The target is 8-oxo-dGTP diphosphatase from Actinomycetes.

Target sequence: MSVVVGAVIVRDGRVLAARRTRPVDLAGQWEFPGGKVEEGENLEEALARELKEELNSTISVMGEVVDGGAPWRISDKHVLRLFLATVVTGEPTAGEDHDQLRWLLPSDLGEVAWLPSDQLALPAVRRAVGSQATH

Starting nanobody, numbered sequentially along its chain: QVQLQESGGGLVQAGGSLRLSCAASGNTSGIDIMGWYRQAPGKEREFVAGINGDTTVYADSVKGRFTISRDNAKNTVYLQMNSLKPEDTAVYYCAAFEFSRFSMYWGQGTQVTVSS

Predicted structure:
Amino acid sequence: MSVVVGAVIVRDGRVLAARRTRPVDLAGQWEFPGGKVEEGENLEEALARELKEELNSTISVMGEVVDGGAPWRISDKHVLRLFLATVVTGEPTAGEDHDQLRWLLPSDLGEVAWLPSDQLALPAVRRAVGSQATH
Amino acid sequence: QVQLQESGGGLVQAGGSLRLSCAASGNTSGIDIMGWYRQAPGKEREFVAGINGDTTVYADSVKGRFTISRDNAKNTVYLQMNSLKPEDTAVYYCAAFEFSRFSMYWGQGTQVTVSS
């Protein structure tokens, strides 16, 4: 199974969501930034590469979202793995693959239309981020 | 290449139940995730429920009242809606997602009206 990694970037109790510009069918849908793991990369290397490319930012991984649905099978060949993270350098900015970024409270994640694969993970993300906010 | 056909909508009194069906046809072998969305007048389309294999997910507003299920042999997804409220009034859309093509397919929608 190939792995797609995504970052659940937390700041001030909010989660970063990015709105896609492509392909046309998915333009306007929101996702956790990330992408496919390339040959020769471990998961953190892939995540760091993707976030530098997409958001011009570096992150620190705090842990994997591991509730009962993870890793989420998103096709016959791919699973989604999500990692809680914080921004270390750079202010996340939308690159060419995204046209908008939003910082959402866990309770407000439903305000945007998520990519269907990421939609599957939202209950676990709410719990993981909500747990962080209470500490 | 994928066609989705919803059925089962209608008028029902508050507290009642409806069961929606969505039959997928065409080149369905690549569909990975199926789900239900709804759009009330003057509002944006919102997620209701999704299913991939045994994983199900629900919007908070319907959790505990709605159940999504799938009959793989018939390529059909169902939405059992119980304890309906006037706020559930909307056009309900079936959707299918094919990850390898990054493609989203939509049905035509079926009206659900819940009267007080």
């Amino acid at each position: 199974m190939s792995v797609v990694v995504g970052a659940v970037i937390v700041r001030d109790g909010r989660v970063l969501a990015a709105r896609r510009t492509r392909p046309v069918d998915l333009a306007g849908q929101w996702e956790f930034p990330g992408g496919k793991v390339e040959e020769g990369e471990n998961l953190e290397e892939a995540l760091a590469r993707e976030l530098k490319e997409e958001l011009n930012s570096t992150i620190s991984v705090m842990g994997e979202v591991v509730d009962g649905g993870a890793p989420w099978r998103i096709s016959d060949k791919h699973v989604l793995r999500l990692f809680l993270a914080t921004v270390v350098t750079g202010e996340p900015t939308a690159g060419e693959d995204h046209d908008q970024l939003r910082w959402l409270l866990p309770s407000d994640l439903g305000e945007v239309a998520w990519l269907p694969s990421d939609q599957l993970a939202l209950p676990a993300v709410r719990r993981a981020v909500g747990s962080q906010a209470t500490h | 290449q994928v066609q989705l056909q919803e059925s089962g909508g209608g008028l029902v009194q508050a507290g009642g139940s409806l069961r929606l069906s969505c039959a997928a046809s065409g080149n369905t072998s690549g569909i990975d995730i199926m789900g239900w969305y709804r759009q009330a007048p003057g509002k944006e389309r919102e997620f209701v429920a999704g299913i991939n294999g045994d994983t199900t997910v629900y919007a908070d507003s319907v959790k505990g009242r709605f159940t999504i299920s799938r009959d793989n042999a018939k390529n059909t997804v169902y939405l059992q809606m119980n304890s309906l409220k006037p706020e559930d009034t909307a056009v309900y859309y079936c959707a299918a997602f094919e990850f390898s093509r990054f493609s989203m397919y939509w049905g035509q929608g079926t009206q659900v009206t819940v009267s007080s």

All structures, and all judgments of whether a substitution helps, harms or preserves binding, are computed rather than measured.

## Variant 1: position 33

The first substitution is I to V at position 33 in CDR1, where isoleucine rests against target P116, S117 and L120. The variant underperforms its parent, the starting design, in silico. No reliable binding pose emerges, but valine is one carbon shorter and may reach this target helix less well.

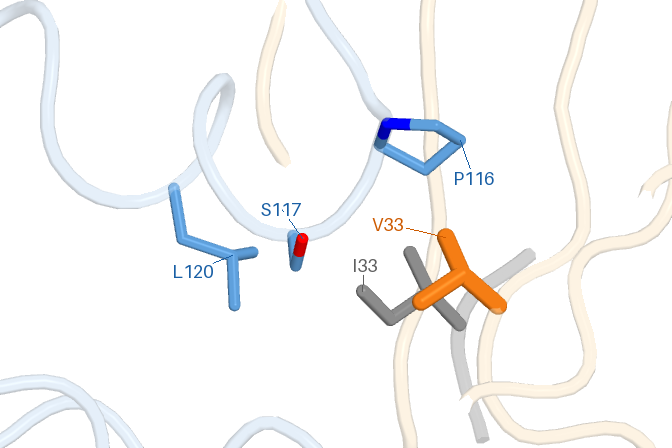
I to V at position 33, with the old side chain gray, the new one orange, and target P116, S117 and L120 blue. These views use one predicted model apiece and draw its polar contacts as dashes; the discussion ignores those that don't recur across predictions.

## Variant 2: positions 52, 97 and 102

This variant combines N to L at position 52, F to N at 97 and F to L at 102. In CDR2, N52 hydrogen-bonds to the backbone of target R73 and touches L120. In CDR3, F97 meets target L26, L115 and P116, while F102 meets target P23 and L26.

The combination underperforms badly in silico and cannot be placed with confidence. Losing a hydrogen-bonding side chain or either aromatic ring could be responsible.

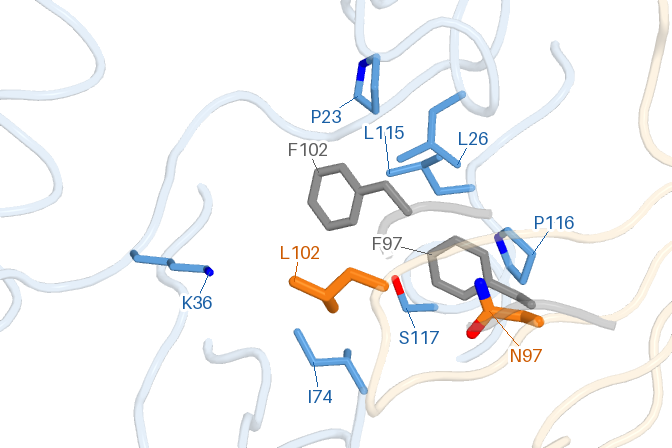
F to N at position 97 and F to L at 102, near target P23, L26, L115 and P116.

## Variant 3: positions 52 and 97

N to D at position 52 alters the partner of the target's R73 backbone, and F to N at 97 replaces the ring beside target L26, L115 and P116. In silico, the pair falls far below the parent. There is no dependable pose, though a small polar residue at 97 probably suits that nonpolar patch poorly. The aspartate may contribute too.

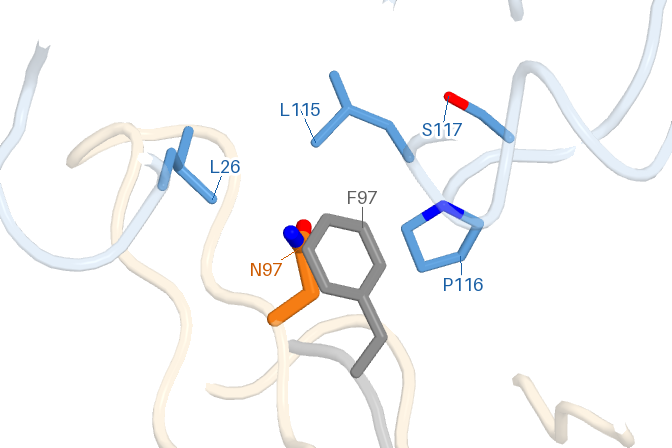
F to N at position 97, beside target L26, L115, P116 and S117.

## Variant 4: position 32

D to L at position 32 replaces a CDR1 aspartate lying against target I74 and S75. This variant outperforms the parent by a wide margin in silico and becomes the new parent.

Binder L32 lies along target R73 and S75. Binder I33 gains contact with target I74, while binder V57 loses target Q119. Leucine can probably cover this strand without the cost of stripping water from a charged group.

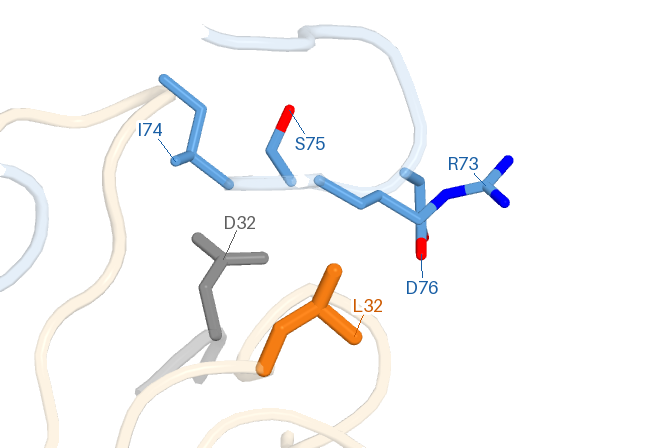
D to L at position 32, alongside target R73, I74, S75 and D76.

## Variant 5: position 29

S to Y at position 29 enlarges a CDR1 residue that has no consistent target contact. The variant roughly matches the parent in silico and is not kept. The tyrosine reaches D76 in a target loop, but this added contact apparently offers little net benefit.

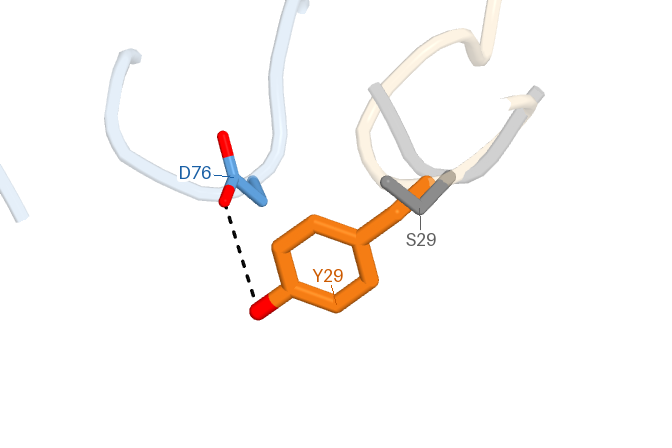
S to Y at position 29, with target D76.

## Variant 6: positions 30 and 97

G to L at position 30 accompanies F to L at 97. Binder G30 has no regular partner, whereas F97 covers target L26, L115 and P116. The result strongly underperforms in silico. Its pose is uncertain, and either lost glycine flexibility or the missing ring could explain the decline.

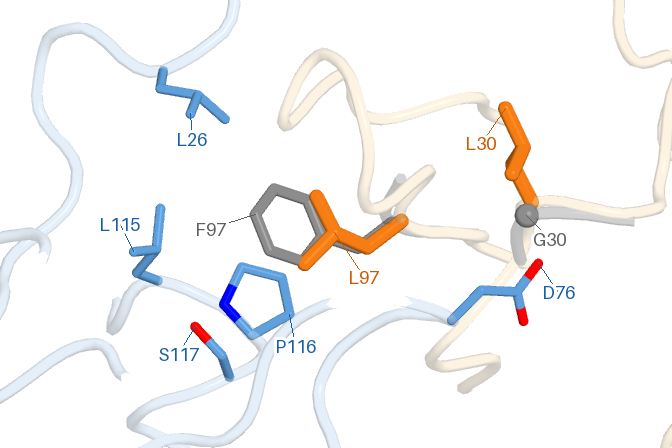
G to L at position 30 and F to L at 97, overlaid on the parent's pose near target L26, D76, L115 and P116.

## Variant 7: positions 99, 103 and 104

CDR3 receives F to Q at position 99, S to E at 103 and M to R at 104. In the parent, F99 sits among target V4, I74, S75 and H78, S103 grazes target D25, and M104 contacts target L26 and P116.

The parent far outperforms this variant in silico. No convincing complex is predicted. Two nonpolar side chains become polar or charged, and the glutamate might repel target D25, but these effects cannot be separated.

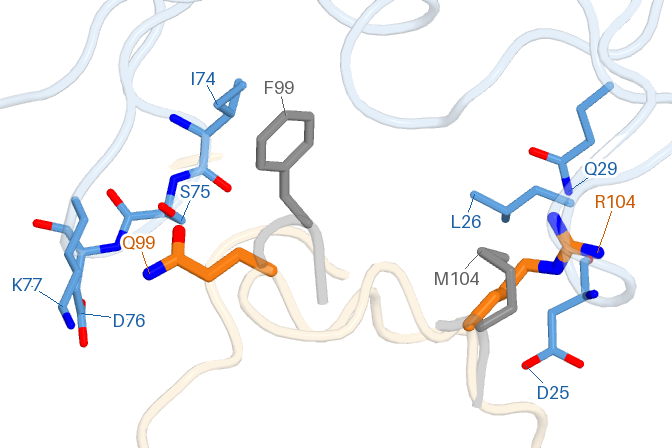
F to Q at position 99 and M to R at 104, overlaid on the parent's pose near target D25, L26, I74 and S75.

## Variant 8: position 99

F to L at position 99 changes only the residue facing target V4, I74, S75 and H78. The variant underperforms severely in silico and has no reliable pose. Since leucine is also hydrophobic, this site seems to need the size or flat shape of phenylalanine.

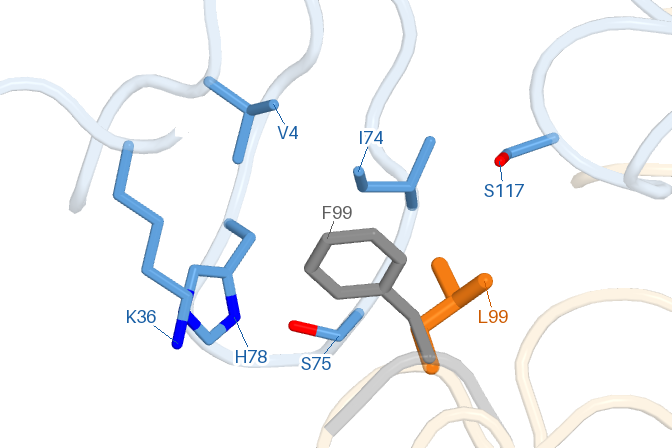
F to L at position 99, overlaid on the parent's pose among target V4, I74, S75 and H78.

## Variant 9: position 50

G to W at position 50 puts a large ring system in CDR2, where glycine only brushes target L120. In silico, the variant greatly underperforms.

The tryptophan contacts target P116 and Q119, binder V57 regains target Q119, and binder F102 reaches target R20. These gains do not explain the result, although accommodating so much bulk may impose strain.

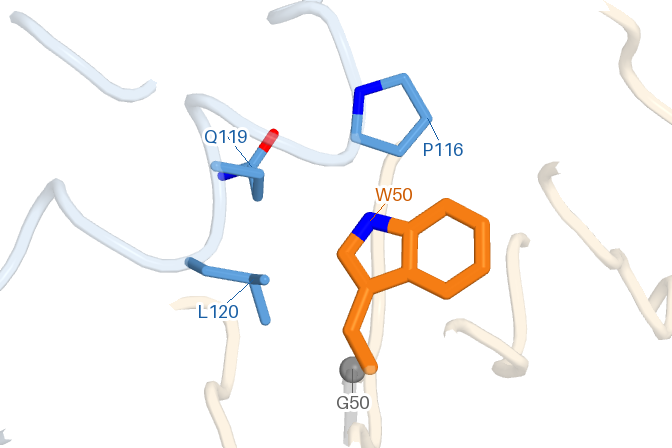
G to W at position 50, beside target P116, Q119 and L120.

## Variant 10: positions 33, 97 and 99

The substitutions are I to Q at position 33, F to V at 97 and F to L at 99. Binder I33 spans target I74, P116, S117 and L120, and the two rings cover the patches around target L115 and H78. This variant trails the parent by a large margin in silico, with no trustworthy pose. Leucine at 99 is already damaging alone, so the cost of the other two substitutions is unclear.

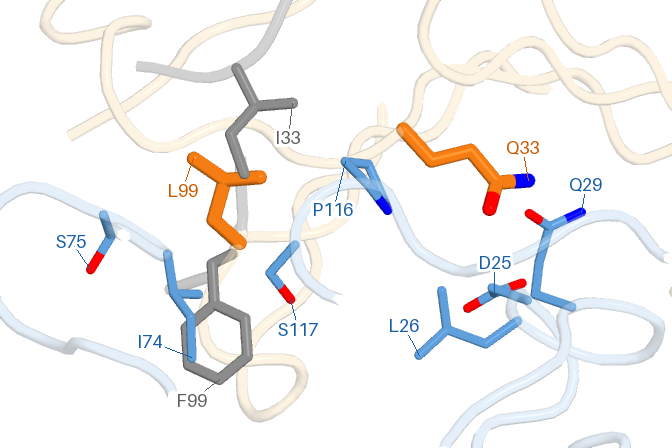
I to Q at position 33 and F to L at 99, with target I74, S75, P116 and S117.

## Variant 11: position 97

F to L at position 97 now appears alone, replacing the ring against target L26, L115 and P116. It underperforms heavily in silico, and its placement is unresolved. The isolated substitution suggests that a smaller, branched side chain cannot cover this patch as the ring does. It could also account for variant 6.

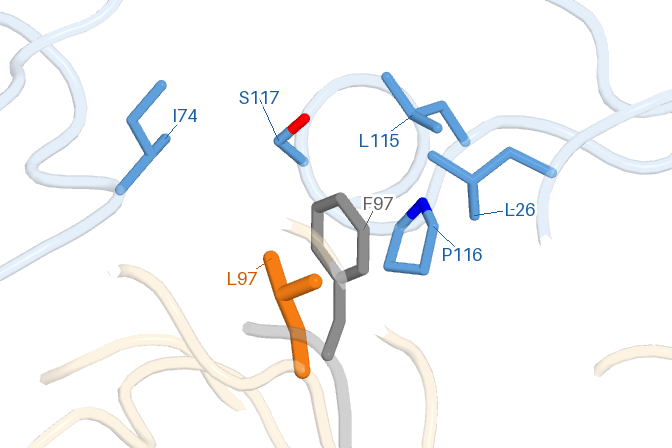
F to L at position 97, overlaid on the parent's pose beside target L26, L115 and P116.

## Variant 12: position 100

S to R at position 100 replaces a CDR3 serine in light contact with target S75 and H78. In silico, this variant is far behind the parent. Without a credible pose the cause is uncertain, but arginine may crowd the target strand or disturb neighboring binder F99.

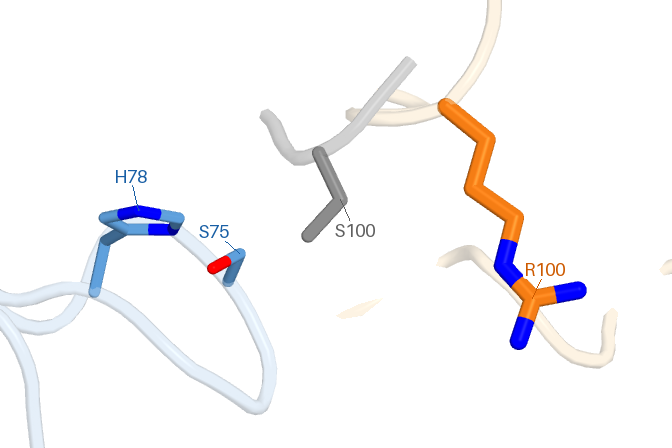
S to R at position 100, near target S75 and H78.

## Variant 13: positions 50 and 102

G to F at position 50 is paired with F to D at 102. Binder G50 skims target L120, and binder F102 leans on target P23 and L26. The pair outperforms the parent in silico and is carried forward.

Binder D102 keeps both contacts and forms a salt bridge with target R20, while binder F50 meets target P116 and Q119. Binder V57 and F99 regain target Q119 and K36, respectively. The salt bridge may help, and phenylalanine may fit more easily than tryptophan, but neither substitution is tested alone.

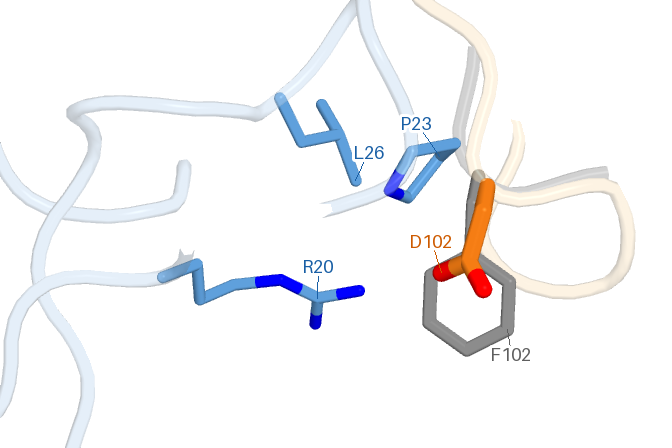
F to D at position 102, with target R20, P23 and L26.

## Variant 14: positions 97 and 100

F to L at position 97 comes with S to T at 100. The ring contacts target L26, L115 and P116, and the serine grazes target S75 and H78. The variant sharply underperforms its parent in silico and yields no clear pose. Leucine at 97 is probably sufficient cause, leaving the effect of threonine unknown.

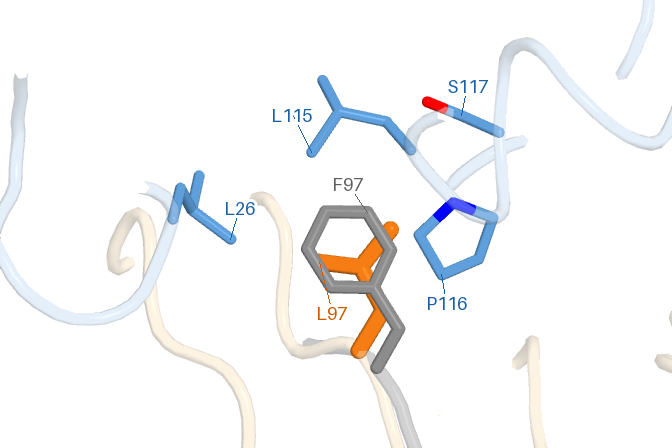
F to L at position 97, facing target L26, L115, P116 and S117.

## Variant 15: positions 32 and 97

L to F at position 32 changes the residue along target R73 and S75, and F to L at 97 changes the one on target L26, L115 and P116. In silico, the parent outperforms this pair by far. The new contacts cannot be assigned, but a ring at 32 evidently does not compensate for losing the one at 97.

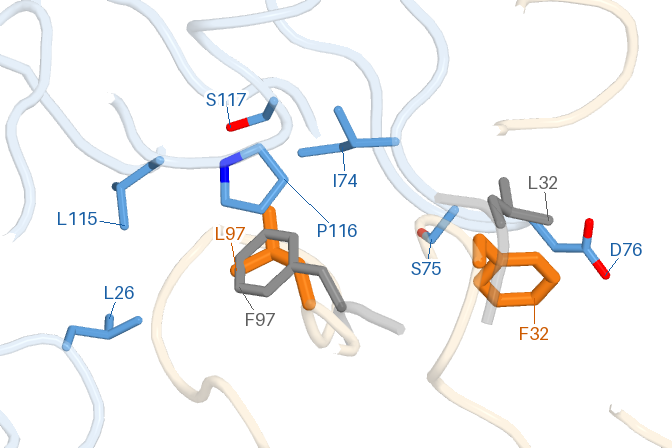
L to F at position 32 and F to L at 97, near target L26, S75, L115 and P116.

## Variant 16: positions 97 and 102

F to S at position 97 replaces the same ring, while D to V at 102 replaces the aspartate that pairs with target R20 and touches P23 and L26. The variant underperforms drastically in silico.

Binder S97 only brushes target P116, and binder V102 makes faint contact with target P23, D25 and L26. The nanobody shifts, bringing its Y37 against target A113 and into a hydrogen bond with target Q29. Binder I33 loses target S117 and L120, and binder N52 loses its bond to target R73. Weaker CDR3 anchoring probably lets the interface slip.

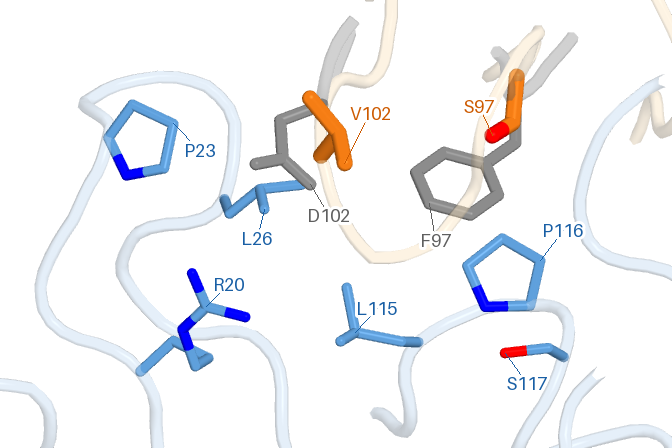
F to S at position 97 and D to V at 102, with target R20, P23, L26 and P116.

## Variant 17: positions 50, 102 and 104

This variant makes F to G at position 50, D to R at 102 and M to L at 104. In the parent, F50 contacts target P116 and Q119, D102 pairs with target R20, and M104 rests on target L26 and P116. The combination outperforms the parent in silico and replaces it.

Binder R102 lies against target P23 and L26, the backbone of binder L104 hydrogen-bonds to target D25, and binder F97 gains target S117. Binder G50 again skims target L120, while binder N52 and V57 lose target L120 and Q119, respectively. The arginine also brings positive charge near target R20 and K36, so charge pairing does not explain the gain. CDR3 may settle more favorably, but no single substitution can be credited.

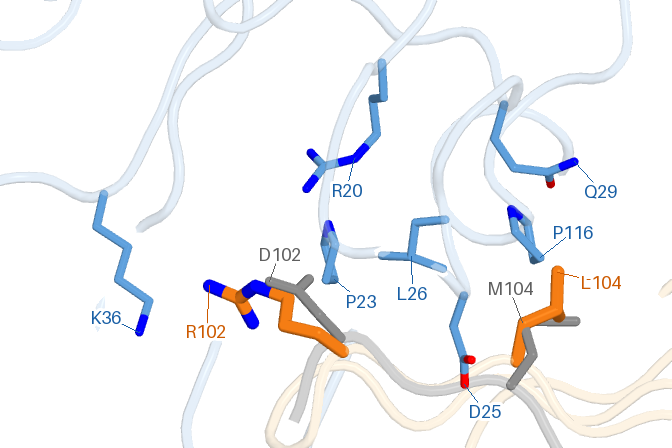
D to R at position 102 and M to L at 104, near target R20, P23, D25, L26 and K36.

## What the predictions favor

Variant 17 is the best design overall. It far outperforms the starting nanobody in silico, and its interface is predicted with confidence. It carries D to L at position 32, F to R at 102 and M to L at 104.

Final sequence: QVQLQESGGGLVQAGGSLRLSCAASGNTSGILIMGWYRQAPGKEREFVAGINGDTTVYADSVKGRFTISRDNAKNTVYLQMNSLKPEDTAVYYCAAFEFSRRSLYWGQGTQVTVSS

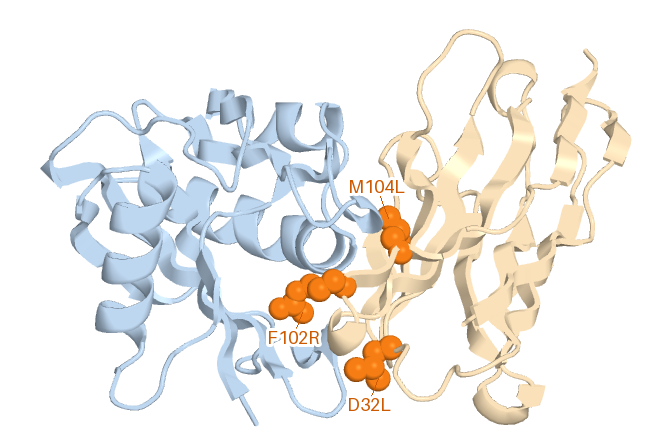
The final complex, with the target pale blue, the binder pale orange, and side chains that differ from the start as orange spheres.

The predictions favor a hydrophobic core built on two binder phenylalanines, F97 against target L26, L115 and P116, and F99 among target V4, I74, S75 and H78. In CDR1, they prefer isoleucine to valine at 33 and strongly prefer leucine to aspartate at 32, the only gain traced to a single substitution. Around this core, binder N52 bonds to the target's R73 backbone, and binder F47 and V57 contact the target helix bearing Q119, L120 and P123, although none of the three is varied alone.

Binder position 102 appears more tolerant. Phenylalanine, aspartate and arginine all contact target P23 and L26, and a salt bridge to target R20 is optional. Leucine at 104 and phenylalanine at 50 are supported only in combinations. The predictions argue against shrinking either core phenylalanine, even to leucine, and against tryptophan at 50 or arginine at 100. Extra contacts alone do not ensure stronger predicted binding.